The surface covered by this binder was a stretch of β-strands and adjoining loops on the putative regulatory protein GX910_06695 from Bacillota, whose sequence here may represent a single domain. It offered exposed backbone for hydrogen bonding, with methionine, isoleucine and tyrosine side chains lying among polar and charged groups.

The target sequence was: MDYEMIAIGYGNYIAKARVIAVVTADSAPARRMIQDARDRASLIDATGGRKTRAVIVMDSDHVILSAMKPDAITAVPDCAESYTEDGDVG

The starting design, a 68-residue minibinder, was: SDNEKIVALVARVLGRRFTSREEIRAALRDYARELGVSDEILDRAVDVVLENQRRGYLGLLINLPPPQ

Here is the predicted structure of the unmutated complex.
């Protein structure tokens, strides 16, 4: 089975189908998620050593840290373009 | 791009555990032919699978060096 993969920076790719949530790293829920994942040894740091901007929760209870903003991670980079209904020329 | 093809190859076997480099290469061979990738690209994908397994990514994450 082929997984659809999302680029999250620094050569890291995650399986889109397994993502539960993508949240900003500055929020209180994000801080709790990070600490909880660290405590259970389920934290994966994919920031390349840069500032964490997104906290990604996976269906296995792993938490992945990315230096990309949540909006950039959840964007659909190469959607099919026909004409657009959600704006002018897209 | 070469990295997109490597990611596609690795994603094909995501979450599987292998005992040798040869086993990984055999698992990827048919899909590599479908994608039309060179043996170099196939071997790079094999190395990524080995490293992903070693790191314990559990079929969640692929890390590759960025292209040039």
């Amino acid at each position: 089975m082929d997984y659809e993969m999302i680029a999250i920076g620094y050569g890291n790719y995650i399986a889109k189908a397994r993502v539960i949530a993508v949240v900003t790293a500055d929020s209180a829920p994000a801080r709790r998620m990070i600490q909880d994942a660290r405590d259970r040894a389920s934290l994966i740091d994919a920031t390349g050593g840069r500032k964490t901007r997104a906290v990604i929760v996976m269906d296995s209870d792993h938490v992945i840290l990315s230096a990309m903003k949540p909006d950039a991670i959840t964007a659909v980079p190469d959607c099919a373009e026909s004409y657009t209904e959600d704006g002018d020329v897209g | 791009s070469d990295n997109e093809k490597i990611v596609a190859l690795v994603a094909r076997v995501l979450g599987r555990r292998f005992t040798s480099r040869e086993e990984i290469r055999a698992a990827l061979r048919d899909y590599a032919r479908e994608l039309g990738v060179s043996d170099e690209i196939l071997d790079r994908a094999v190395d990524v699978v080995l490293e992903n397994q070693r790191r314990g990514y559990l079929g969640l994450l692929i890390n590759l060096p960025p292209p040039q």

All the structures and binding outcomes here were computational predictions, and none was measured.

In the starting model, the binder's first helix laid Val7 and Ala11 against target Met5 and paired Arg12 with target Asp2, while Leu14, just beyond the helix, rested on target Tyr3 and Met5. A loop near the binder's C-terminus ran along the target backbone, with Leu60, Ile62 and Leu64 making main-chain hydrogen bonds to target Ala15, Tyr13 and Gly11, respectively. Each mutant was made from, and compared with, the best design up to that point, which I call the parent sequence.

The first change was L60N. Besides its backbone bond, binder Leu60 leaned its side chain on target His62. Taken on its own, L60N appeared to disfavor binding in the prediction. The mutant could not be placed reliably on the target, so there were no new contacts to read. Asparagine is close to leucine in size but polar, and in this background it may have given up packing without repaying the cost of shedding water.

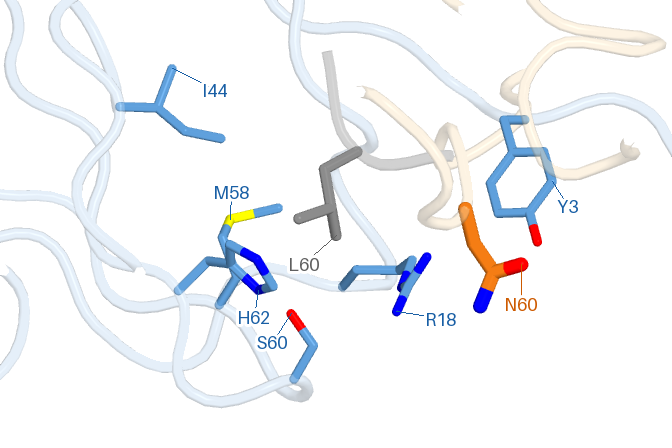
L60N overlaid on the parent pose near target Arg18, Met58, Ser60 and His62, with the old side chain gray, the new one orange and target residues blue. Here and below, any dashes link polar atoms that lie close in one sampled model; some don't hold up in repeat predictions, and the text doesn't count them.

R12K/L60N combined that replacement of the leucine on target His62 with a change to binder Arg12, the salt-bridge partner of target Asp2. In the model, the pair appeared to leave the binder worse at binding the target. No dependable pose emerged. Lysine keeps the charge but has less reach and fewer hydrogen-bond donors than arginine; since L60N had already been unfavorable alone, however, I could not assign it any blame.

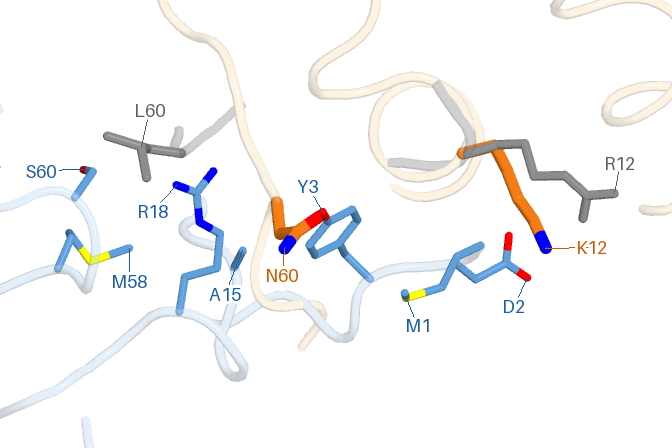
R12K/L60N overlaid on the parent pose, with target Asp2, Tyr3, Ala15, Arg18 and Ser60.

Y31H altered the binder's second helix, where Tyr31 only grazed target Asp2. With histidine in place, predicted binding was about the same as for the parent sequence, and the change was not kept. His31 made no persistent contact with the target, suggesting that the tyrosine's glancing touch had contributed little.

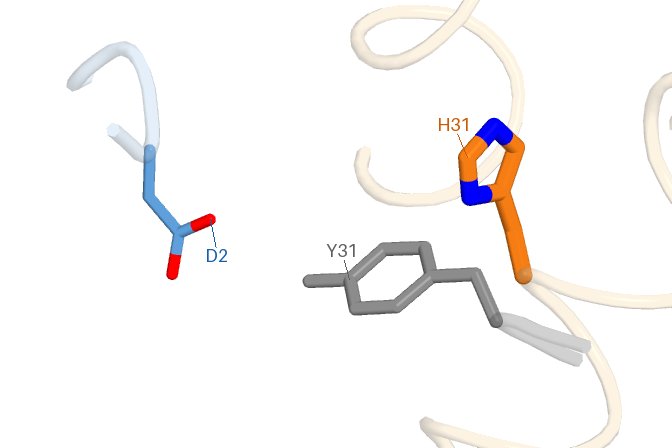
Y31H shown with target Asp2.

L60P put proline where binder Leu60 had bonded to the backbone of target Ala15 and touched target His62. When the binder carried it, computed affinity fell. The bound arrangement was uncertain, but proline lacks an amide hydrogen and restricts the main chain, and either property could have disturbed a loop that paired with the target through its backbone.

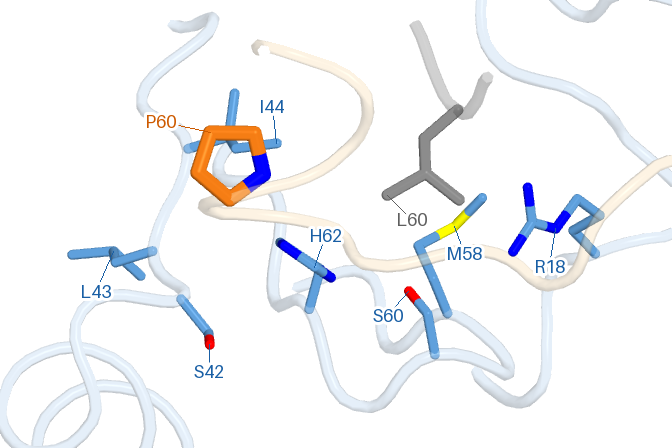
L60P superimposed on the parent pose, among target Arg18, Ile44, Met58, Ser60 and His62.

One residue along, L61K replaced a binder leucine nestled against target Asn12, Ile14 and Ile64. By itself, this change was predicted to disfavor binding. The model found no convincing placement for the mutant. The likely difficulty was the charged amine, which would have had to give up water to sit among the target's isoleucines.

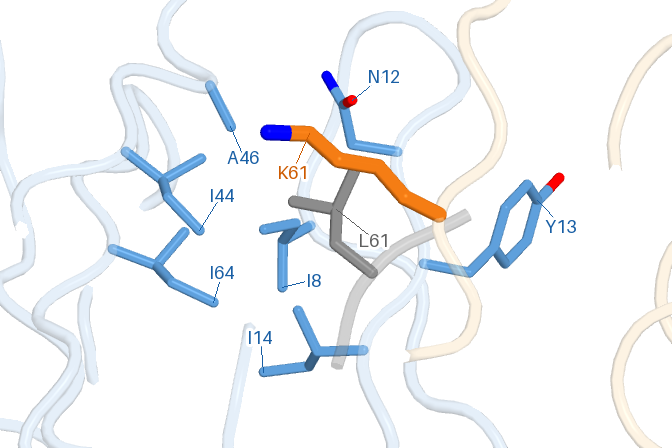
L61K overlaid on the parent pose, with target Ile8, Asn12, Ile14, Ile44 and Ile64.

A11Y enlarged the small first-helix residue that sat against target Met5. In the model, it appeared to leave the binder less able to bind. Its contacts could not be assigned with confidence. Alanine lets a helix approach a surface closely, and I suspected that the tyrosine ring needed more room than this spot allowed.

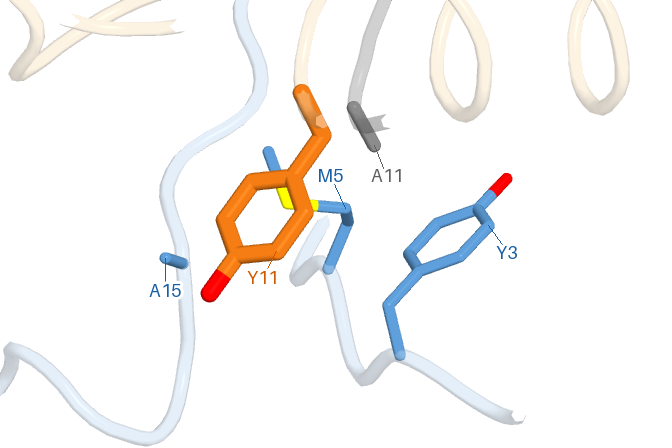
A11Y beside target Tyr3, Met5 and Ala15.

R12M exchanged the binder arginine paired with target Asp2 for a long, uncharged side chain. With methionine there, modelled binding was weaker than for the parent sequence. No trustworthy pose was available, but methionine cannot form a salt bridge, so the result suggested that the charge pair mattered in the starting design.

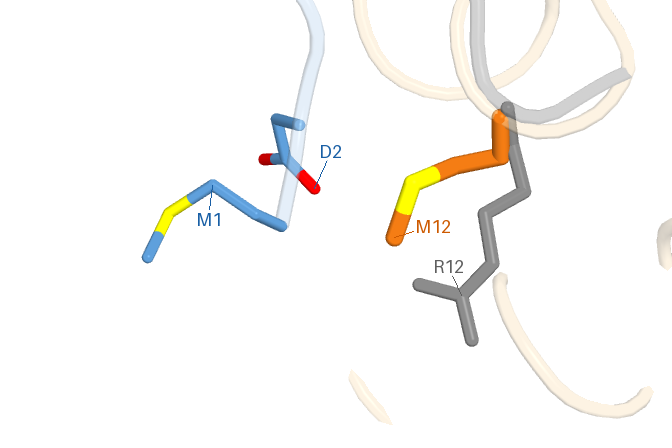
R12M beside target Met1 and Asp2.

V7W changed the first-helix valine that lay against target Met5 and Tyr13. Once the binder carried tryptophan, its predicted affinity dropped. The complex was too poorly defined to inspect. Tryptophan is hydrophobic but far bulkier than valine, and it may have held the helix away from the target.

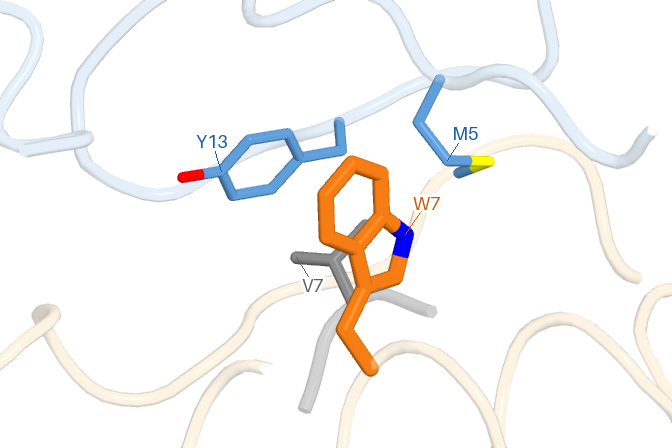
V7W with target Met5 and Tyr13.

Y31F removed only the hydroxyl from the binder tyrosine that brushed target Asp2. Taken alone, it appeared binding-neutral in the calculation, and the parent sequence stayed as it was. This mutant's placement was uncertain, so contacts could not explain the outcome, although it agreed with Y31H in suggesting a tolerant position.

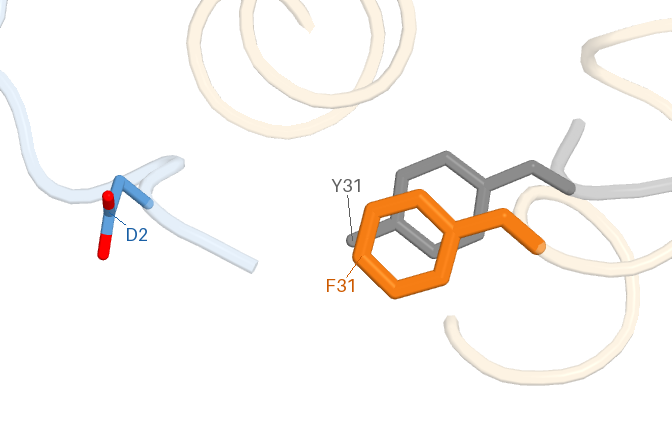
Y31F shown with target Asp2.

V7T kept the branched shape of the binder valine on target Met5 and Tyr13 while swapping a methyl group for a hydroxyl. In the model, this appeared to make the binder a poorer partner for the target. There was no reliable geometry to examine. Because the size had hardly changed, the result pointed to a need for nonpolar surface, though threonine's modest helix propensity may also have mattered.

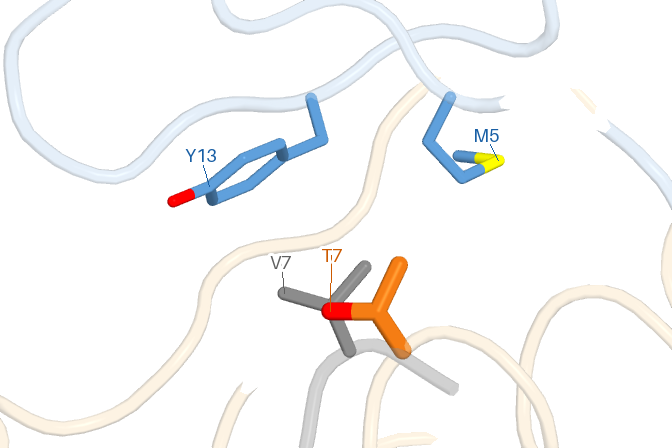
V7T with target Met5 and Tyr13.

L60R introduced a long, positive side chain where binder Leu60 met target His62. With arginine in place, binding was predicted to be weaker than for the parent sequence, which was still the starting design. The model did not settle on a pose. Repulsion from nearby target Arg18 was one plausible cause, and loss of the leucine's packing another.

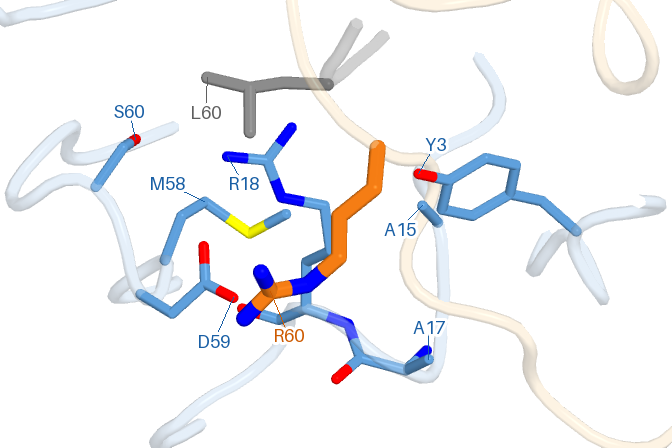
L60R superimposed on the parent pose, near target Ala15, Arg18, Met58, Asp59 and Ser60.

Y31A/N63H trimmed the binder tyrosine that skimmed target Asp2 and replaced binder Asn63 in the C-terminal loop. That asparagine had hydrogen-bonded to the backbone of target Tyr10 and to target Asn12, against which it also packed. When the binder carried both changes, its computed affinity rose, and this mutant became the parent sequence.

Ala31 had no lasting contact with the target, while His63 kept only a hydrogen bond to target Asn12. These contacts did not explain the gain, and neither change was made alone, so neither could take the credit. In this new parent, binder Leu60 lay against target Met58 and His62 and no longer showed its backbone bond to target Ala15.

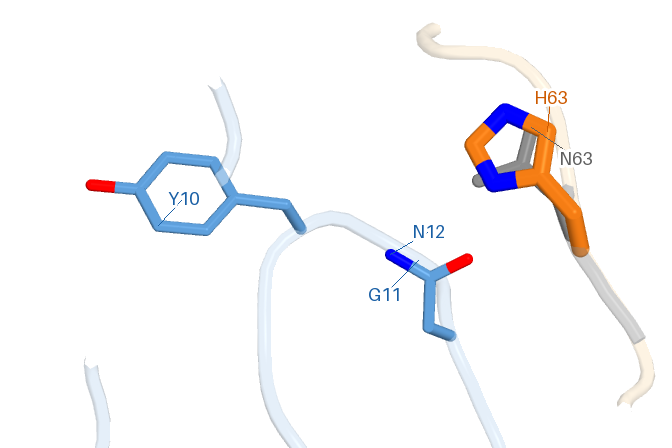
The N63H change of Y31A/N63H, with target Tyr10, Gly11 and Asn12.

A11M/L60Y enlarged both binder Ala11, on target Met5, and binder Leu60, on target Met58 and His62. Taken together, the changes were predicted to disfavor binding strongly. No credible complex was obtained. Crowding at position 11 would have fitted the earlier A11Y result, but the ring at position 60 could equally have been responsible.

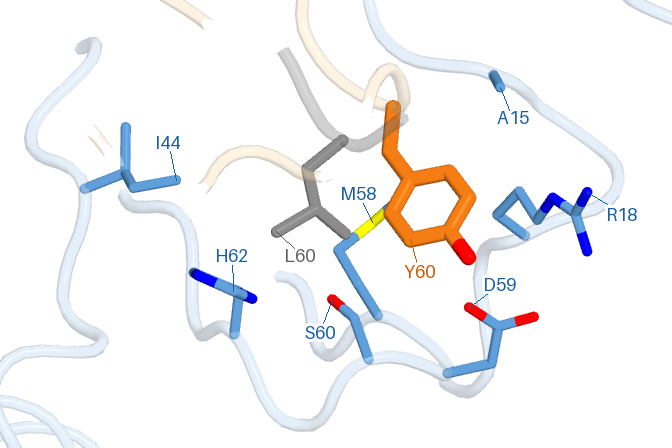
The L60Y change of A11M/L60Y, with target Arg18, Ile44, Met58, Ser60 and His62.

L14F/L61F put aromatic rings in place of binder Leu14, which touched target Tyr3 and Met5, and binder Leu61, which touched target Asn12, Ile14 and Ile64. In the model, the pair appeared to leave the binder far worse at binding. The new rings could not be located with any assurance. Both sites remained hydrophobic, so I inferred a mismatch of size or shape at one or both.

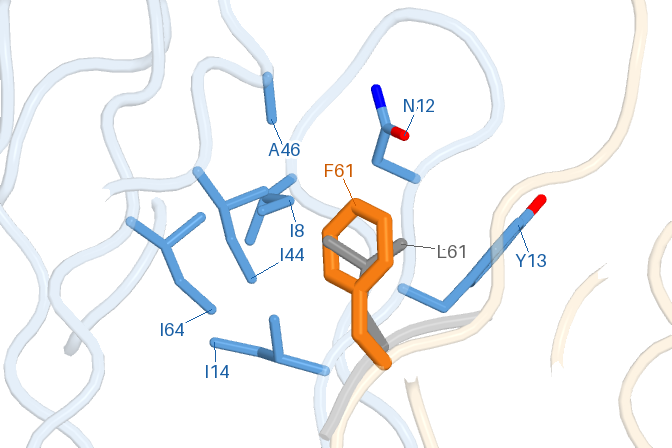
The L61F change of L14F/L61F, among target Ile8, Asn12, Ile14, Ile44 and Ile64.

L60N was then made in the Y31A/N63H background, where the binder leucine rested on target Met58 and His62. With asparagine in place, predicted binding was far stronger than for the parent sequence, and the change was carried forward. Binder Asn60 hydrogen-bonded to target Ser60 and His62 while still packing against the histidine. Elsewhere, binder Leu14 gained contact with target Arg18, binder Gly59 lost its backbone hydrogen bond to that arginine, and binder Leu61 lost contact with target Ile14.

The same change had been unfavorable in the starting design. My reading was that Y31A/N63H had let the loop sit a little differently, so that a short amide could now reach polar partners and repay its desolvation. In these predictions, the value of a side chain depended on the sequence around it.

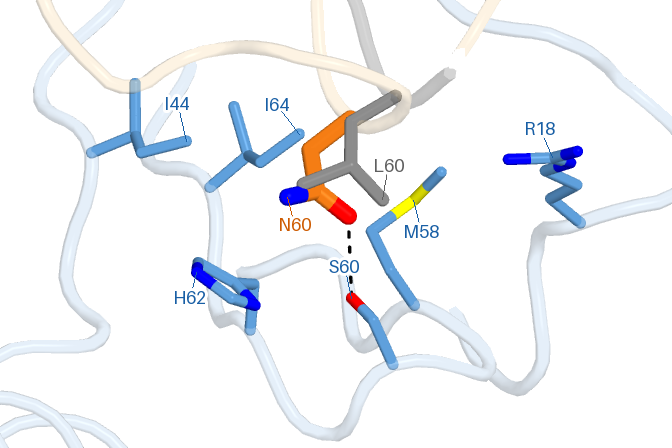
L60N in the Y31A/N63H background, with target Arg18, Ile44, Met58, Ser60 and His62.

H63Y placed a larger ring where binder His63 hydrogen-bonded to target Asn12. When the binder carried tyrosine, its expected affinity fell sharply. Tyr63 made only marginal contact with target Tyr10, Gly11 and Asn12, and the hydrogen bond was gone. The rigid ring probably held its hydroxyl too far out to replace the histidine nitrogen.

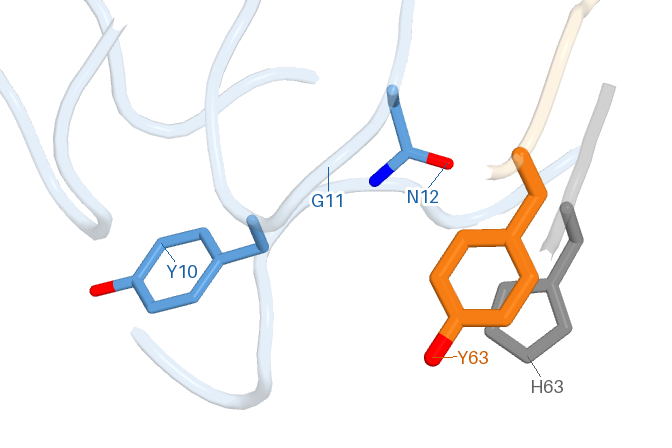
H63Y beside target Tyr10, Gly11 and Asn12.

H63R replaced the same binder histidine, the partner of target Asn12, with a long, flexible side chain. Taken on its own, it appeared to favor binding in the prediction, and it joined the parent sequence. Arg63 kept the hydrogen bond to target Asn12, packed along that residue and reached the backbone of target Asp45 with a further hydrogen bond, while binder Leu14 lost its contact with target Arg18. Arginine's length and flexibility seemed to let it hold the old partner while gaining a more distant one.

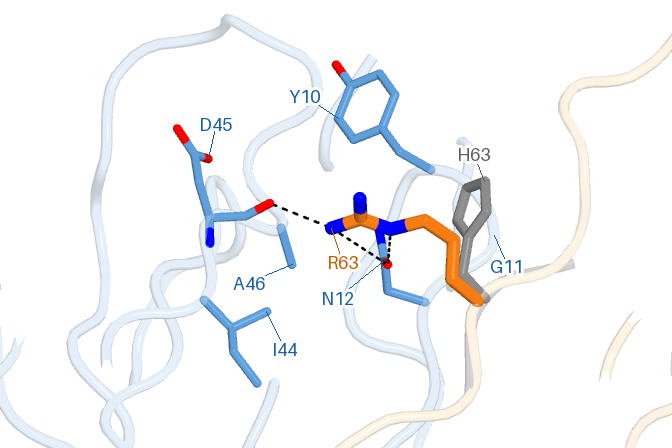
H63R with target Asn12, Ile44, Asp45 and Ala46.

V7S put a small polar residue in place of the binder valine on target Met5 and Tyr13. In the model, it appeared to leave the binder much worse at binding, and valine was retained. The mutant had no well-defined position on the target. Together with the threonine and tryptophan results, this suggested that the site needed a compact hydrocarbon side chain.

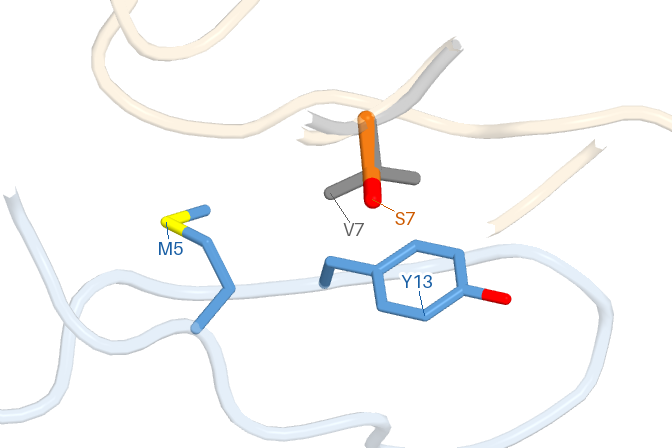
V7S overlaid on the parent pose, with target Met5 and Tyr13.

The best design overall was Y31A/L60N/N63R relative to the start. It was predicted to bind far better than the starting design, with a confidently modelled interface.

Its sequence was: SDNEKIVALVARVLGRRFTSREEIRAALRDAARELGVSDEILDRAVDVVLENQRRGYLGNLIRLPPPQ

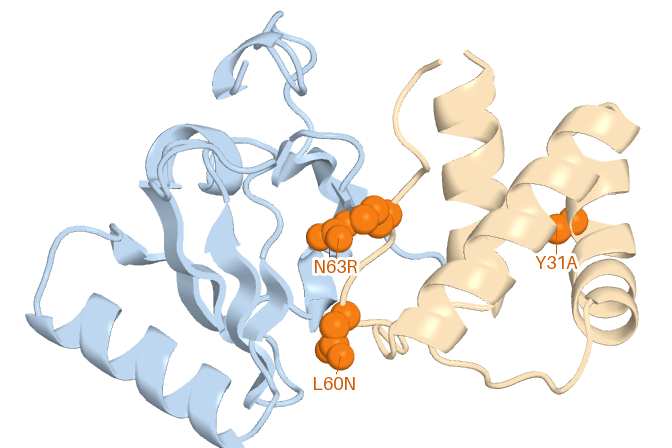
The whole final complex, with the target pale blue, the binder pale orange and the side chains of Y31A/L60N/N63R as orange spheres.

What the predictions favored on this target was backbone pairing supported by closely fitted aliphatic side chains. Binder Ile62 and Leu64 made main-chain hydrogen bonds to target Tyr13 and Gly11 and packed on target Met5 and Tyr13, respectively, while binder Tyr57 lay on target Ile44; none of these was varied. The first helix did best with compact, nonpolar Val7 and Ala11 over target Met5. Leucine suited binder position 61, finally against target Asn12, Ile44 and Ile64, and was retained at position 14, on target Tyr3, though that site was changed only in a pair. Binder Arg12 seemed worth keeping, even though its salt bridge was absent from the final model, whereas position 31 did not need its tyrosine.

At the polar sites, the models favored side chains whose reach matched their partners: arginine at binder position 63, spanning target Asn12 and the Asp45 backbone, and asparagine at binder position 60, meeting target Ser60 and His62. That asparagine helped only after positions 31 and 63 had changed. The predictions argued against polar or very bulky residues at binder position 7, bulk at 11, loss of charge at 12, proline or arginine at 60, lysine at 61, paired phenylalanines at 14 and 61, and tyrosine at 63.